Substitutions in a nanobody against the carrot glyoxalase At5g48480-like N-terminal domain-containing protein

Target, from Daucus carota subsp. sativus: MSTEGEKGHMNEMKRHIFVDEPYGCEAIEFYKAVFRAVEVNRVYKEIETDDEIKGSVRVVSCELQFCSSIIIVSELTPKSSMLNQKNVAPPRGGTMLVYAKDVESALDLAVRLGSSILKDGKFEKQIKDPYGYIWIIRTGGRAAVVGTSNPQGETKRQRIL

Starting nanobody, numbered sequentially rather than by an antibody scheme: QVQLVESGGGLVQAGGSLRLSCAASGIDVSESLMAWYRQDPGKQRALVARILASGLTQYDDSVKGRFTISRDNAKNTVHLQMNSLKPEDTAVYYCNAIRIREVDDYWGQGTQVTVSS

Co-folded model of the target and the binder:
Amino acid sequence: MSTEGEKGHMNEMKRHIFVDEPYGCEAIEFYKAVFRAVEVNRVYKEIETDDEIKGSVRVVSCELQFCSSIIIVSELTPKSSMLNQKNVAPPRGGTMLVYAKDVESALDLAVRLGSSILKDGKFEKQIKDPYGYIWIIRTGGRAAVVGTSNPQGETKRQRIL
Amino acid sequence: QVQLVESGGGLVQAGGSLRLSCAASGIDVSESLMAWYRQDPGKQRALVARILASGLTQYDDSVKGRFTISRDNAKNTVHLQMNSLKPEDTAVYYCNAIRIREVDDYWGQGTQVTVSS
């Protein structure tokens, strides 16, 4: 076996998205319901505030498995910025592409749970979720038929929806 | 057993106000996606207003600025304050609840709102 043939010089990339406090836990449940994302890890962190009445706020961060990919969903407050204490907002937005066997059911559920429709095509739906992210949902494509395994893909034929 | 009971409908003159209430039992409104839908004769139910468990609200464009959805967690109820009512707001209004984890969907029996000219 050859180590040069495995991959480039990187091991893994995970996408990190942010959801404003207090919407974090609800967003996580939305992604689990609509995209059949599997929760891998969930942590809570206490963030000290300048508000003497509250003192602190509790935020969530969660790793979600989307078929063969992981997305980290983290709840954001001004004080939770990893870059500095001056409340520089992390980049928001973005477009994710997912492949689903039943795009109509995925669209229907996403809309019932608060998404707006950007495109309703036969083979491709586009939505904006309640948390500001755009999802392109297509039929077909490369599913986890190749058999991603545990833990990233417990079910070798698992598809999002 | 989940039950949603709407109240507060009735007859009102154009420009008037009504407050709809939805009393829930068997489901926790604080952890549910709650909504008001309307149904016109011969048509499918249409979303009017929605409030997510987190408190995020959404409205159909035709009612923005006139209707307000709110939740009273202590009383396990959801309200729709309807101001500046128009004859075209006449419909049967339904309360809807979704438990997001179970992805199950519940409806009330509806309450009639009639707005006269």

All structures and binding outcomes here came from computational prediction, and none was measured.

The first candidate carried Ile98Leu in CDR3, and predicted binding was reduced. Leucine lay against the target's Arg112 and Leu113 just as isoleucine had, but nearby binder Ile100 lost touch with target Phe30. Moving the side chain's branch point may have disturbed the loop's fit.

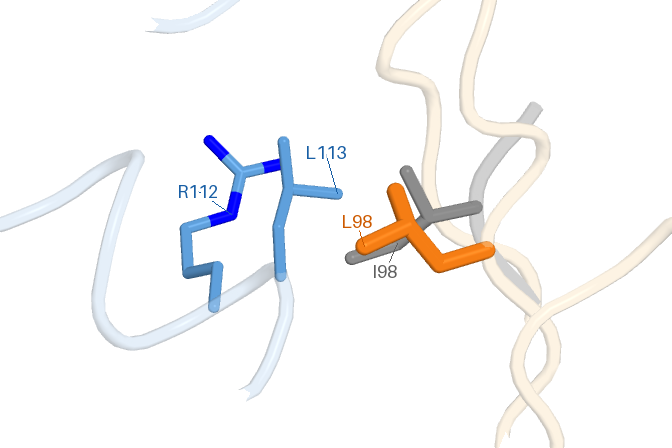
Ile98Leu beside target Arg112 and Leu113, with the old side chain gray, the new one orange and target residues blue. These views use one predicted model apiece and draw its polar contacts as dashes; the description keeps to bonds found in a majority of the models.

Leu33Val in CDR1, combined with Arg50Trp, Leu52Tyr and Ser54Asn in CDR2, sharply reduced predicted binding. No reliable complex emerged. In the template, the best design so far, Leu33 touched target Leu113, Leu52 met Glu26 and Pro130, and Arg50 and Ser54 hydrogen-bonded to the Val111 backbone and Glu26, respectively. Tryptophan could hardly reproduce arginine's reach, but no substitution could be blamed individually.

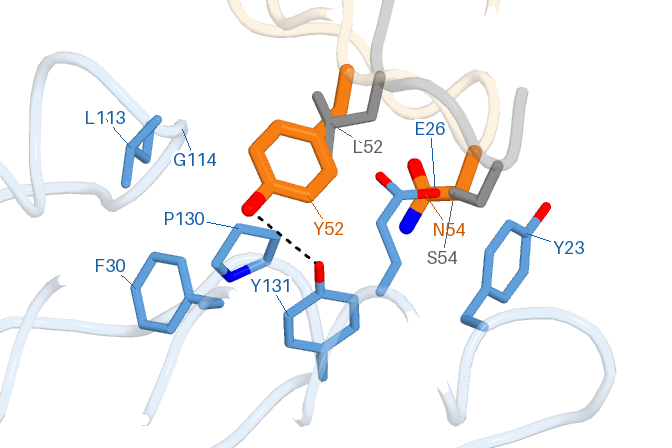
Leu52Tyr and Ser54Asn near target Tyr23, Glu26 and Pro130.

With Leu33Trp, Ala53Arg, Ile98Met and Ile100Leu, predicted binding was reduced. Trp33 added contact with target Glu26, Arg53 made a backbone hydrogen bond to that residue, and Met98 kept isoleucine's partners. However, the binder shifted, Leu100 traded target Phe30 for Ala33, and binder Arg101 lost its salt bridge to Glu29. The bulkier set may have displaced CDR3.

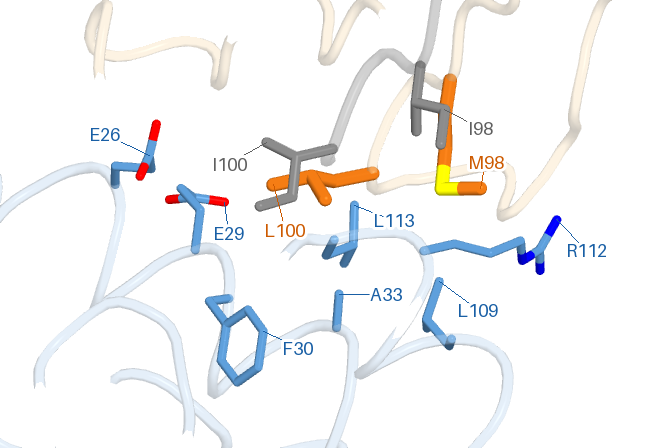
Ile100Leu and Ile98Met near target Glu29, Phe30, Ala33 and Leu113.

The next candidate combined Ala53Glu, Ile100Asp and Arg101His. Predicted binding was greatly reduced, and the binder could not be placed with confidence. Ala53 had sat near target Glu26, while Ile100 and Arg101 both met Glu29. Adding acids beside these glutamates while removing a positive charge plausibly caused repulsion.

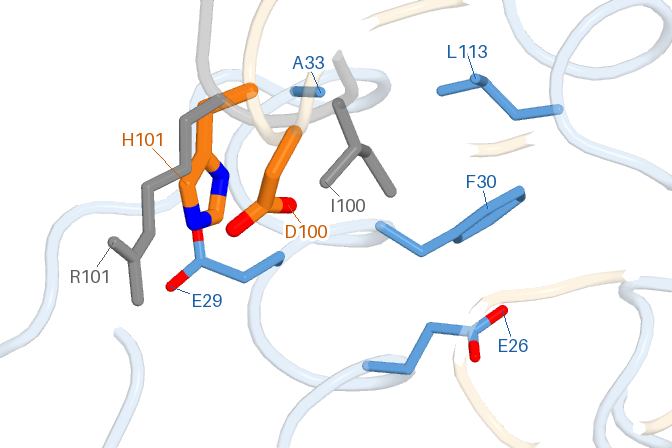
Ile100Asp and Arg101His overlaid on the template's pose, near target Glu26, Glu29 and Phe30.

Ala53Thr alone, in CDR2, reduced predicted binding. Where alanine had only grazed target Glu26, threonine made a backbone hydrogen bond to it, but binder Ile100 again lost target Phe30. In this setting, the new bond apparently did not make up for the lost packing.

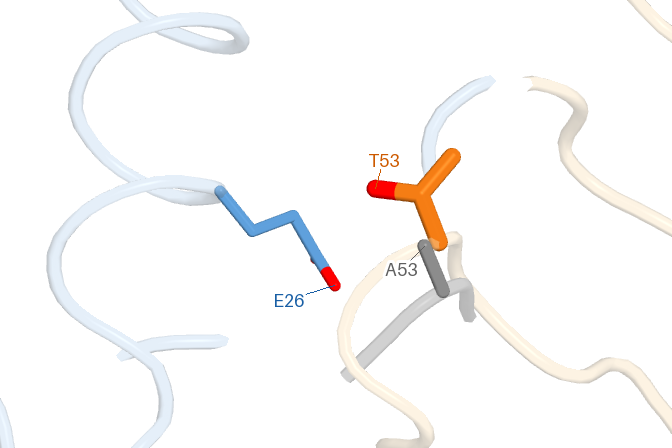
Ala53Thr beside target Glu26.

Leu56Glu, also in CDR2, improved predicted binding and became the template. Leucine had rested on target Tyr23 and Pro130, whereas glutamate had no lasting partner. The binder settled differently: Arg50 gained a hydrogen bond to the target's Ser115 backbone, Gln58 gained one to Ser116, and Leu33 reached Gly114, while Leu52 and Ser54 let go of Glu26. The benefit therefore seemed to come from the repositioning.

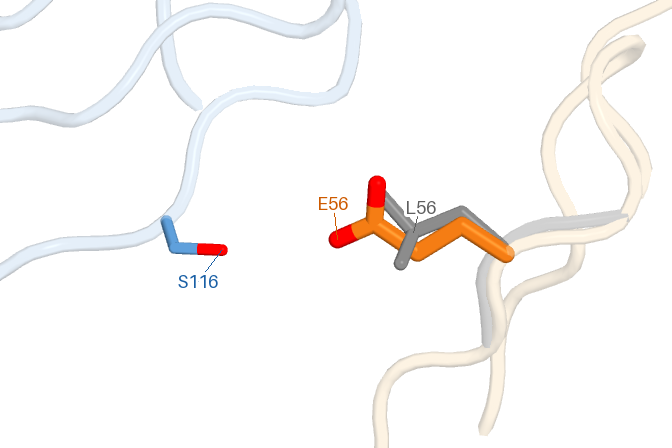
Leu56Glu near target Ser116, with the previous binder overlaid on the new pose.

Predicted binding was heavily reduced by Leu33Phe, Arg50Lys, Leu52Pro and Ser54Val, which together left no credible binding mode. Arg50 had bonded to the backbone of target Val111 and Ser115, an arrangement that lysine's single amino group might not sustain. Proline could also have distorted CDR2 where Leu52 met target Pro130, but these effects were not separated.

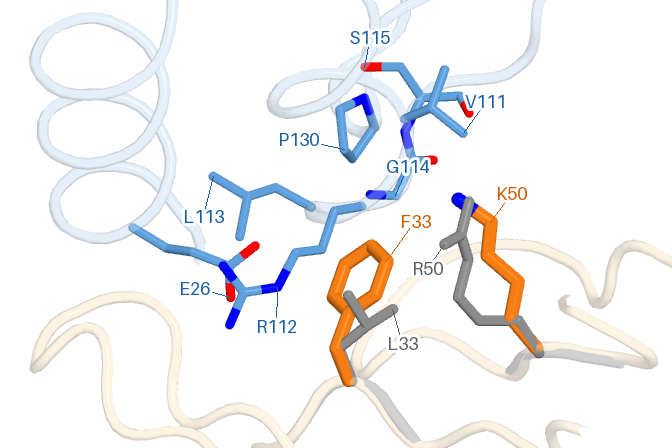
Arg50Lys and Leu33Phe overlaid on the template's pose, near target Val111, Leu113, Gly114 and Ser115.

Ser54Val, Glu56Thr and Ile100Val together reduced predicted binding severely, with no dependable placement. Ser54 had touched target Tyr23, Ile100 had met Glu26, Phe30 and Leu113, and Glu56 had lacked a stable contact. These contacts did not explain so large a loss.

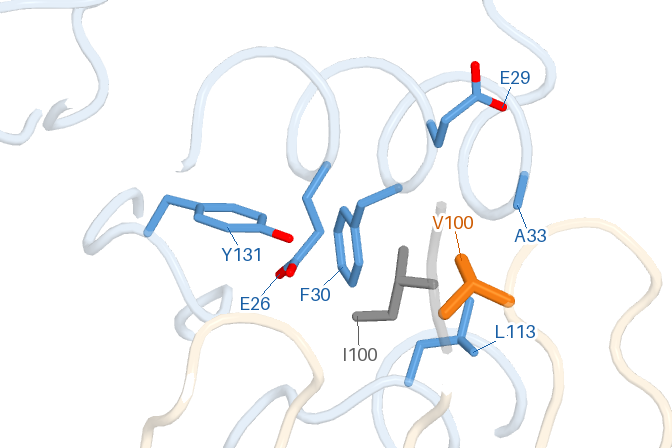
Ile100Val near target Glu26, Phe30 and Leu113.

A candidate with Leu33Ile, Ser54Val, Ile100Val and Asp105Glu improved predicted binding and was carried forward. Val54 kept target Tyr23 and added Tyr131, a suitable pairing of a nonpolar side chain with aromatic rings. Ile33 held target Leu113 but released Gly114, which binder Leu52 picked up. Val100 gave up Leu113, and Glu105 preserved the salt bridge to target Arg112. Both valines had appeared in the preceding candidate, so either Glu56Thr had been harmful there or the valines needed their new companions.

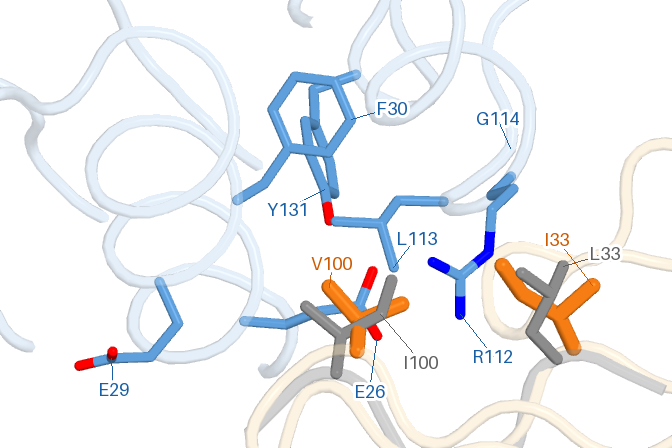
Ile100Val and Leu33Ile near target Glu26, Phe30, Leu113 and Gly114.

After Glu56Lys, Ile98Leu and Glu105Tyr, predicted binding was greatly reduced and the complex became uncertain. Tyrosine could not replace Glu105's charge pairing with target Arg112, and lysine reversed the charge near target Ser116. Ile98Leu, which also faced Arg112, had already been unfavorable alone, so several causes were possible.

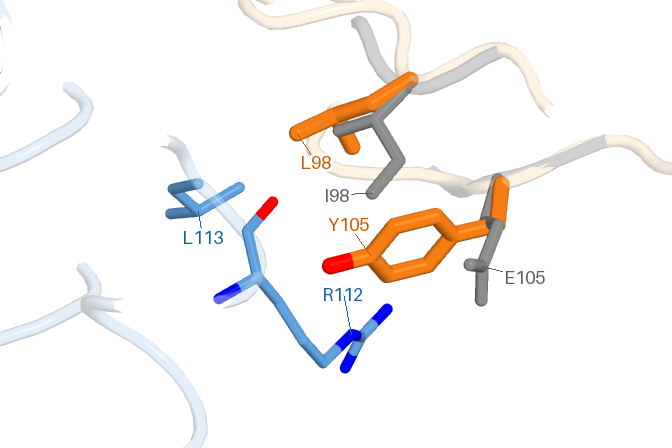
Glu105Tyr and Ile98Leu overlaid on the template's pose, beside target Arg112 and Leu113.

Val54Ile, Arg101Ile and Asp104Leu markedly reduced predicted binding. Ile54 retained target Tyr23 but lost Tyr131, and position 101 exchanged target Glu26 and Glu29 for Cys25. Position 104 stayed clear of the target with either side chain. The size of the drop was not evident from these contacts.

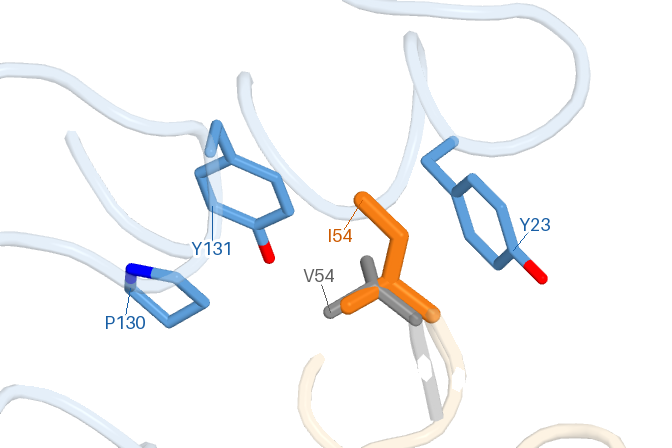
Val54Ile near target Tyr23, Pro130 and Tyr131.

Combining Ala53Thr, Arg101Ile and Val103Leu improved predicted binding and supplied a new template. In a shifted pose, Thr53 kept alanine's backbone hydrogen bond to target Tyr23, packed against Tyr23 and Glu26, and hydrogen-bonded to Glu26. Ile101 lay against target Cys25 and Glu26. Where Val103 had merely brushed target Ala33, the longer leucine reached the hydrophobic Leu113 and Ile160. Binder Arg50 also gained a bond to the target's Arg112 backbone, although Val100 lost Phe30. Since Ala53Thr and Arg101Ile had each appeared in poorer candidates, their value probably depended on context.

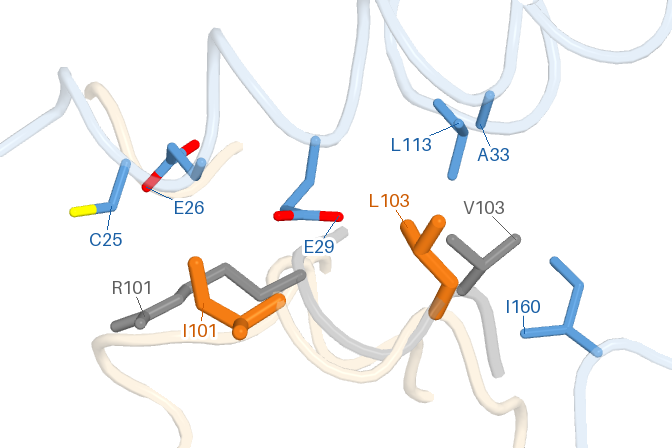
Arg101Ile and Val103Leu near target Cys25, Glu26, Leu113 and Ile160.

Glu102Gln left predicted binding essentially unchanged, and the template stayed. Neither side chain engaged the target consistently, which suggested that this CDR3 charge mattered little.

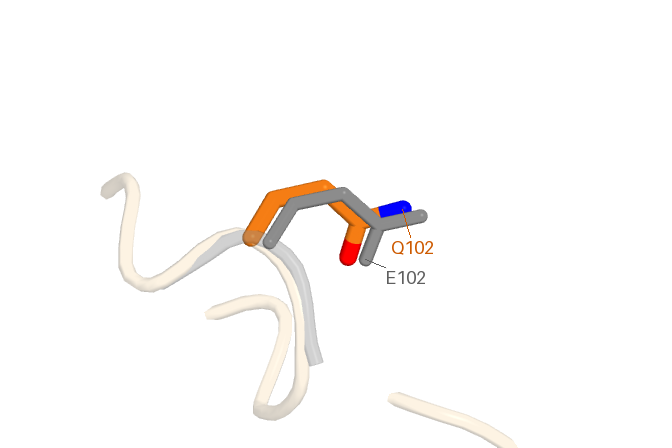
Glu102Gln, with no target residue close enough to be drawn.

With Asp28Thr, Val54Ile and Thr57Leu, predicted binding was about the same, so they were not adopted. Binder positions 28 and 57 remained off the interface, while Ile54 kept target Tyr23 and swapped Tyr131 for Pro130. With Val54Ile and Arg101Ile now both tolerated, suspicion for their earlier joint loss fell on Asp104Leu, although it was never tested alone and the template had changed.

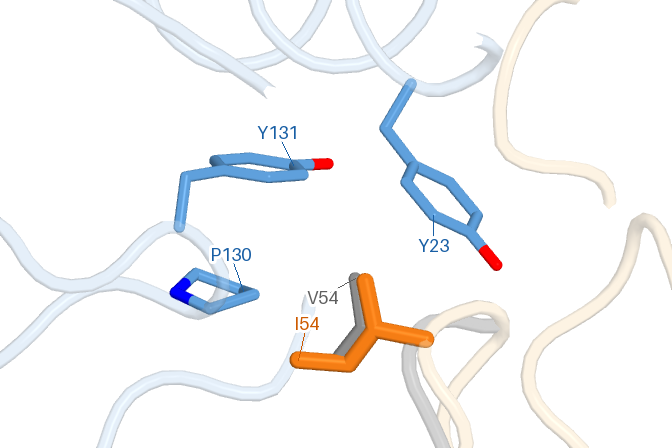
Val54Ile beside target Tyr23, Pro130 and Tyr131.

Val100Asn reduced predicted binding. Asparagine kept valine's contact with target Glu26 and added a hydrogen bond to it, and binder Ile98 gained target Leu113. The additions did not account for the decline, though shedding water from a polar amide may have cost more than the bond returned.

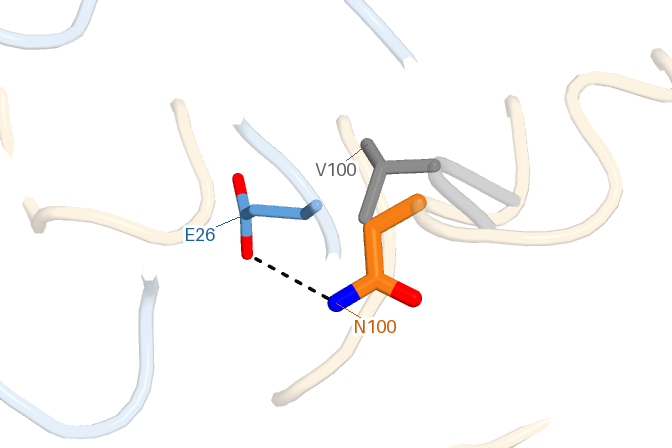
Val100Asn beside target Glu26.

Ile33Glu reduced predicted binding drastically and left no trustworthy pose. Isoleucine had covered target Leu113, and a carboxylate was probably a poor substitute against that nonpolar side chain.

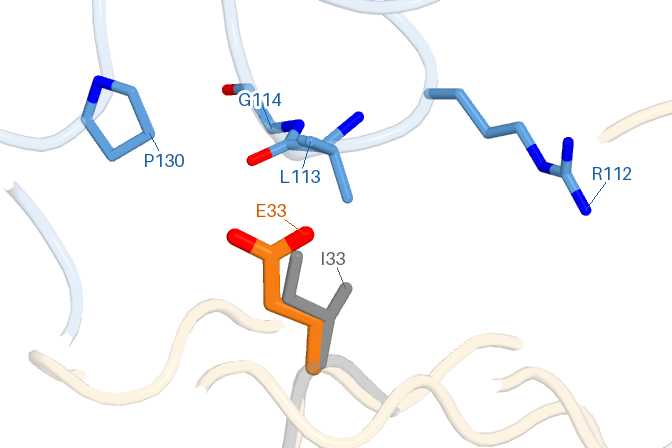
Ile33Glu overlaid on the template's pose, near target Arg112, Leu113 and Gly114.

The best design was therefore the template made with Ala53Thr, Arg101Ile and Val103Leu, which also inherited Leu33Ile, Ser54Val, Leu56Glu, Ile100Val and Asp105Glu. Its predicted binding was greatly improved over the start, and its interface was modelled with confidence.

Final nanobody: QVQLVESGGGLVQAGGSLRLSCAASGIDVSESIMAWYRQDPGKQRALVARILTVGETQYDDSVKGRFTISRDNAKNTVHLQMNSLKPEDTAVYYCNAIRVIELDEYWGQGTQVTVSS

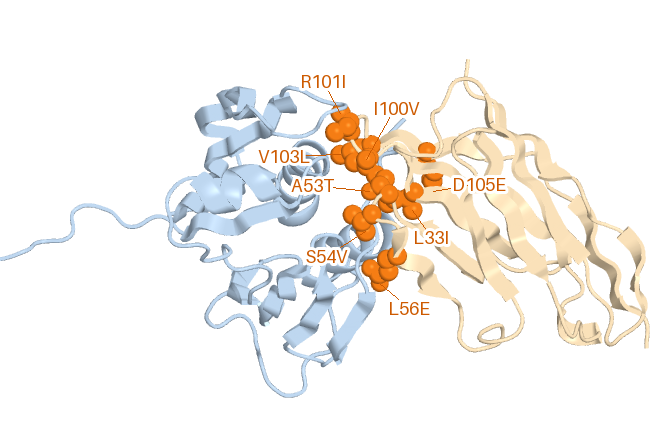
The whole final complex, with the target pale blue, the binder pale orange and side chains that differ from the start as orange spheres.

Against this target, the predictions favored aliphatic side chains at binder positions 33 and 103, covering target Leu113 and Ile160, and at 52 and 54, against Pro130, Tyr23 and Tyr131. Around target Cys25 and Glu26, they favored Val100 and Ile101, together with a small hydrogen-bonding threonine at 53. The polar anchors were binder Arg50 and Gln58, bonding to the target backbone between Val111 and Gly114, and an acid at 105 facing target Arg112. Most of these preferences came from grouped substitutions and are best kept as a set.

Single substitutions supported glutamate over leucine at binder position 56 and isoleucine over leucine at 98, and showed some freedom at 102. The predictions argued against an acid at 33, a polar residue at 100 and, less certainly, acids facing target Glu26 and Glu29 or replacement of binder Arg50. An extra hydrogen bond to target Glu26 was not enough by itself to improve predicted binding.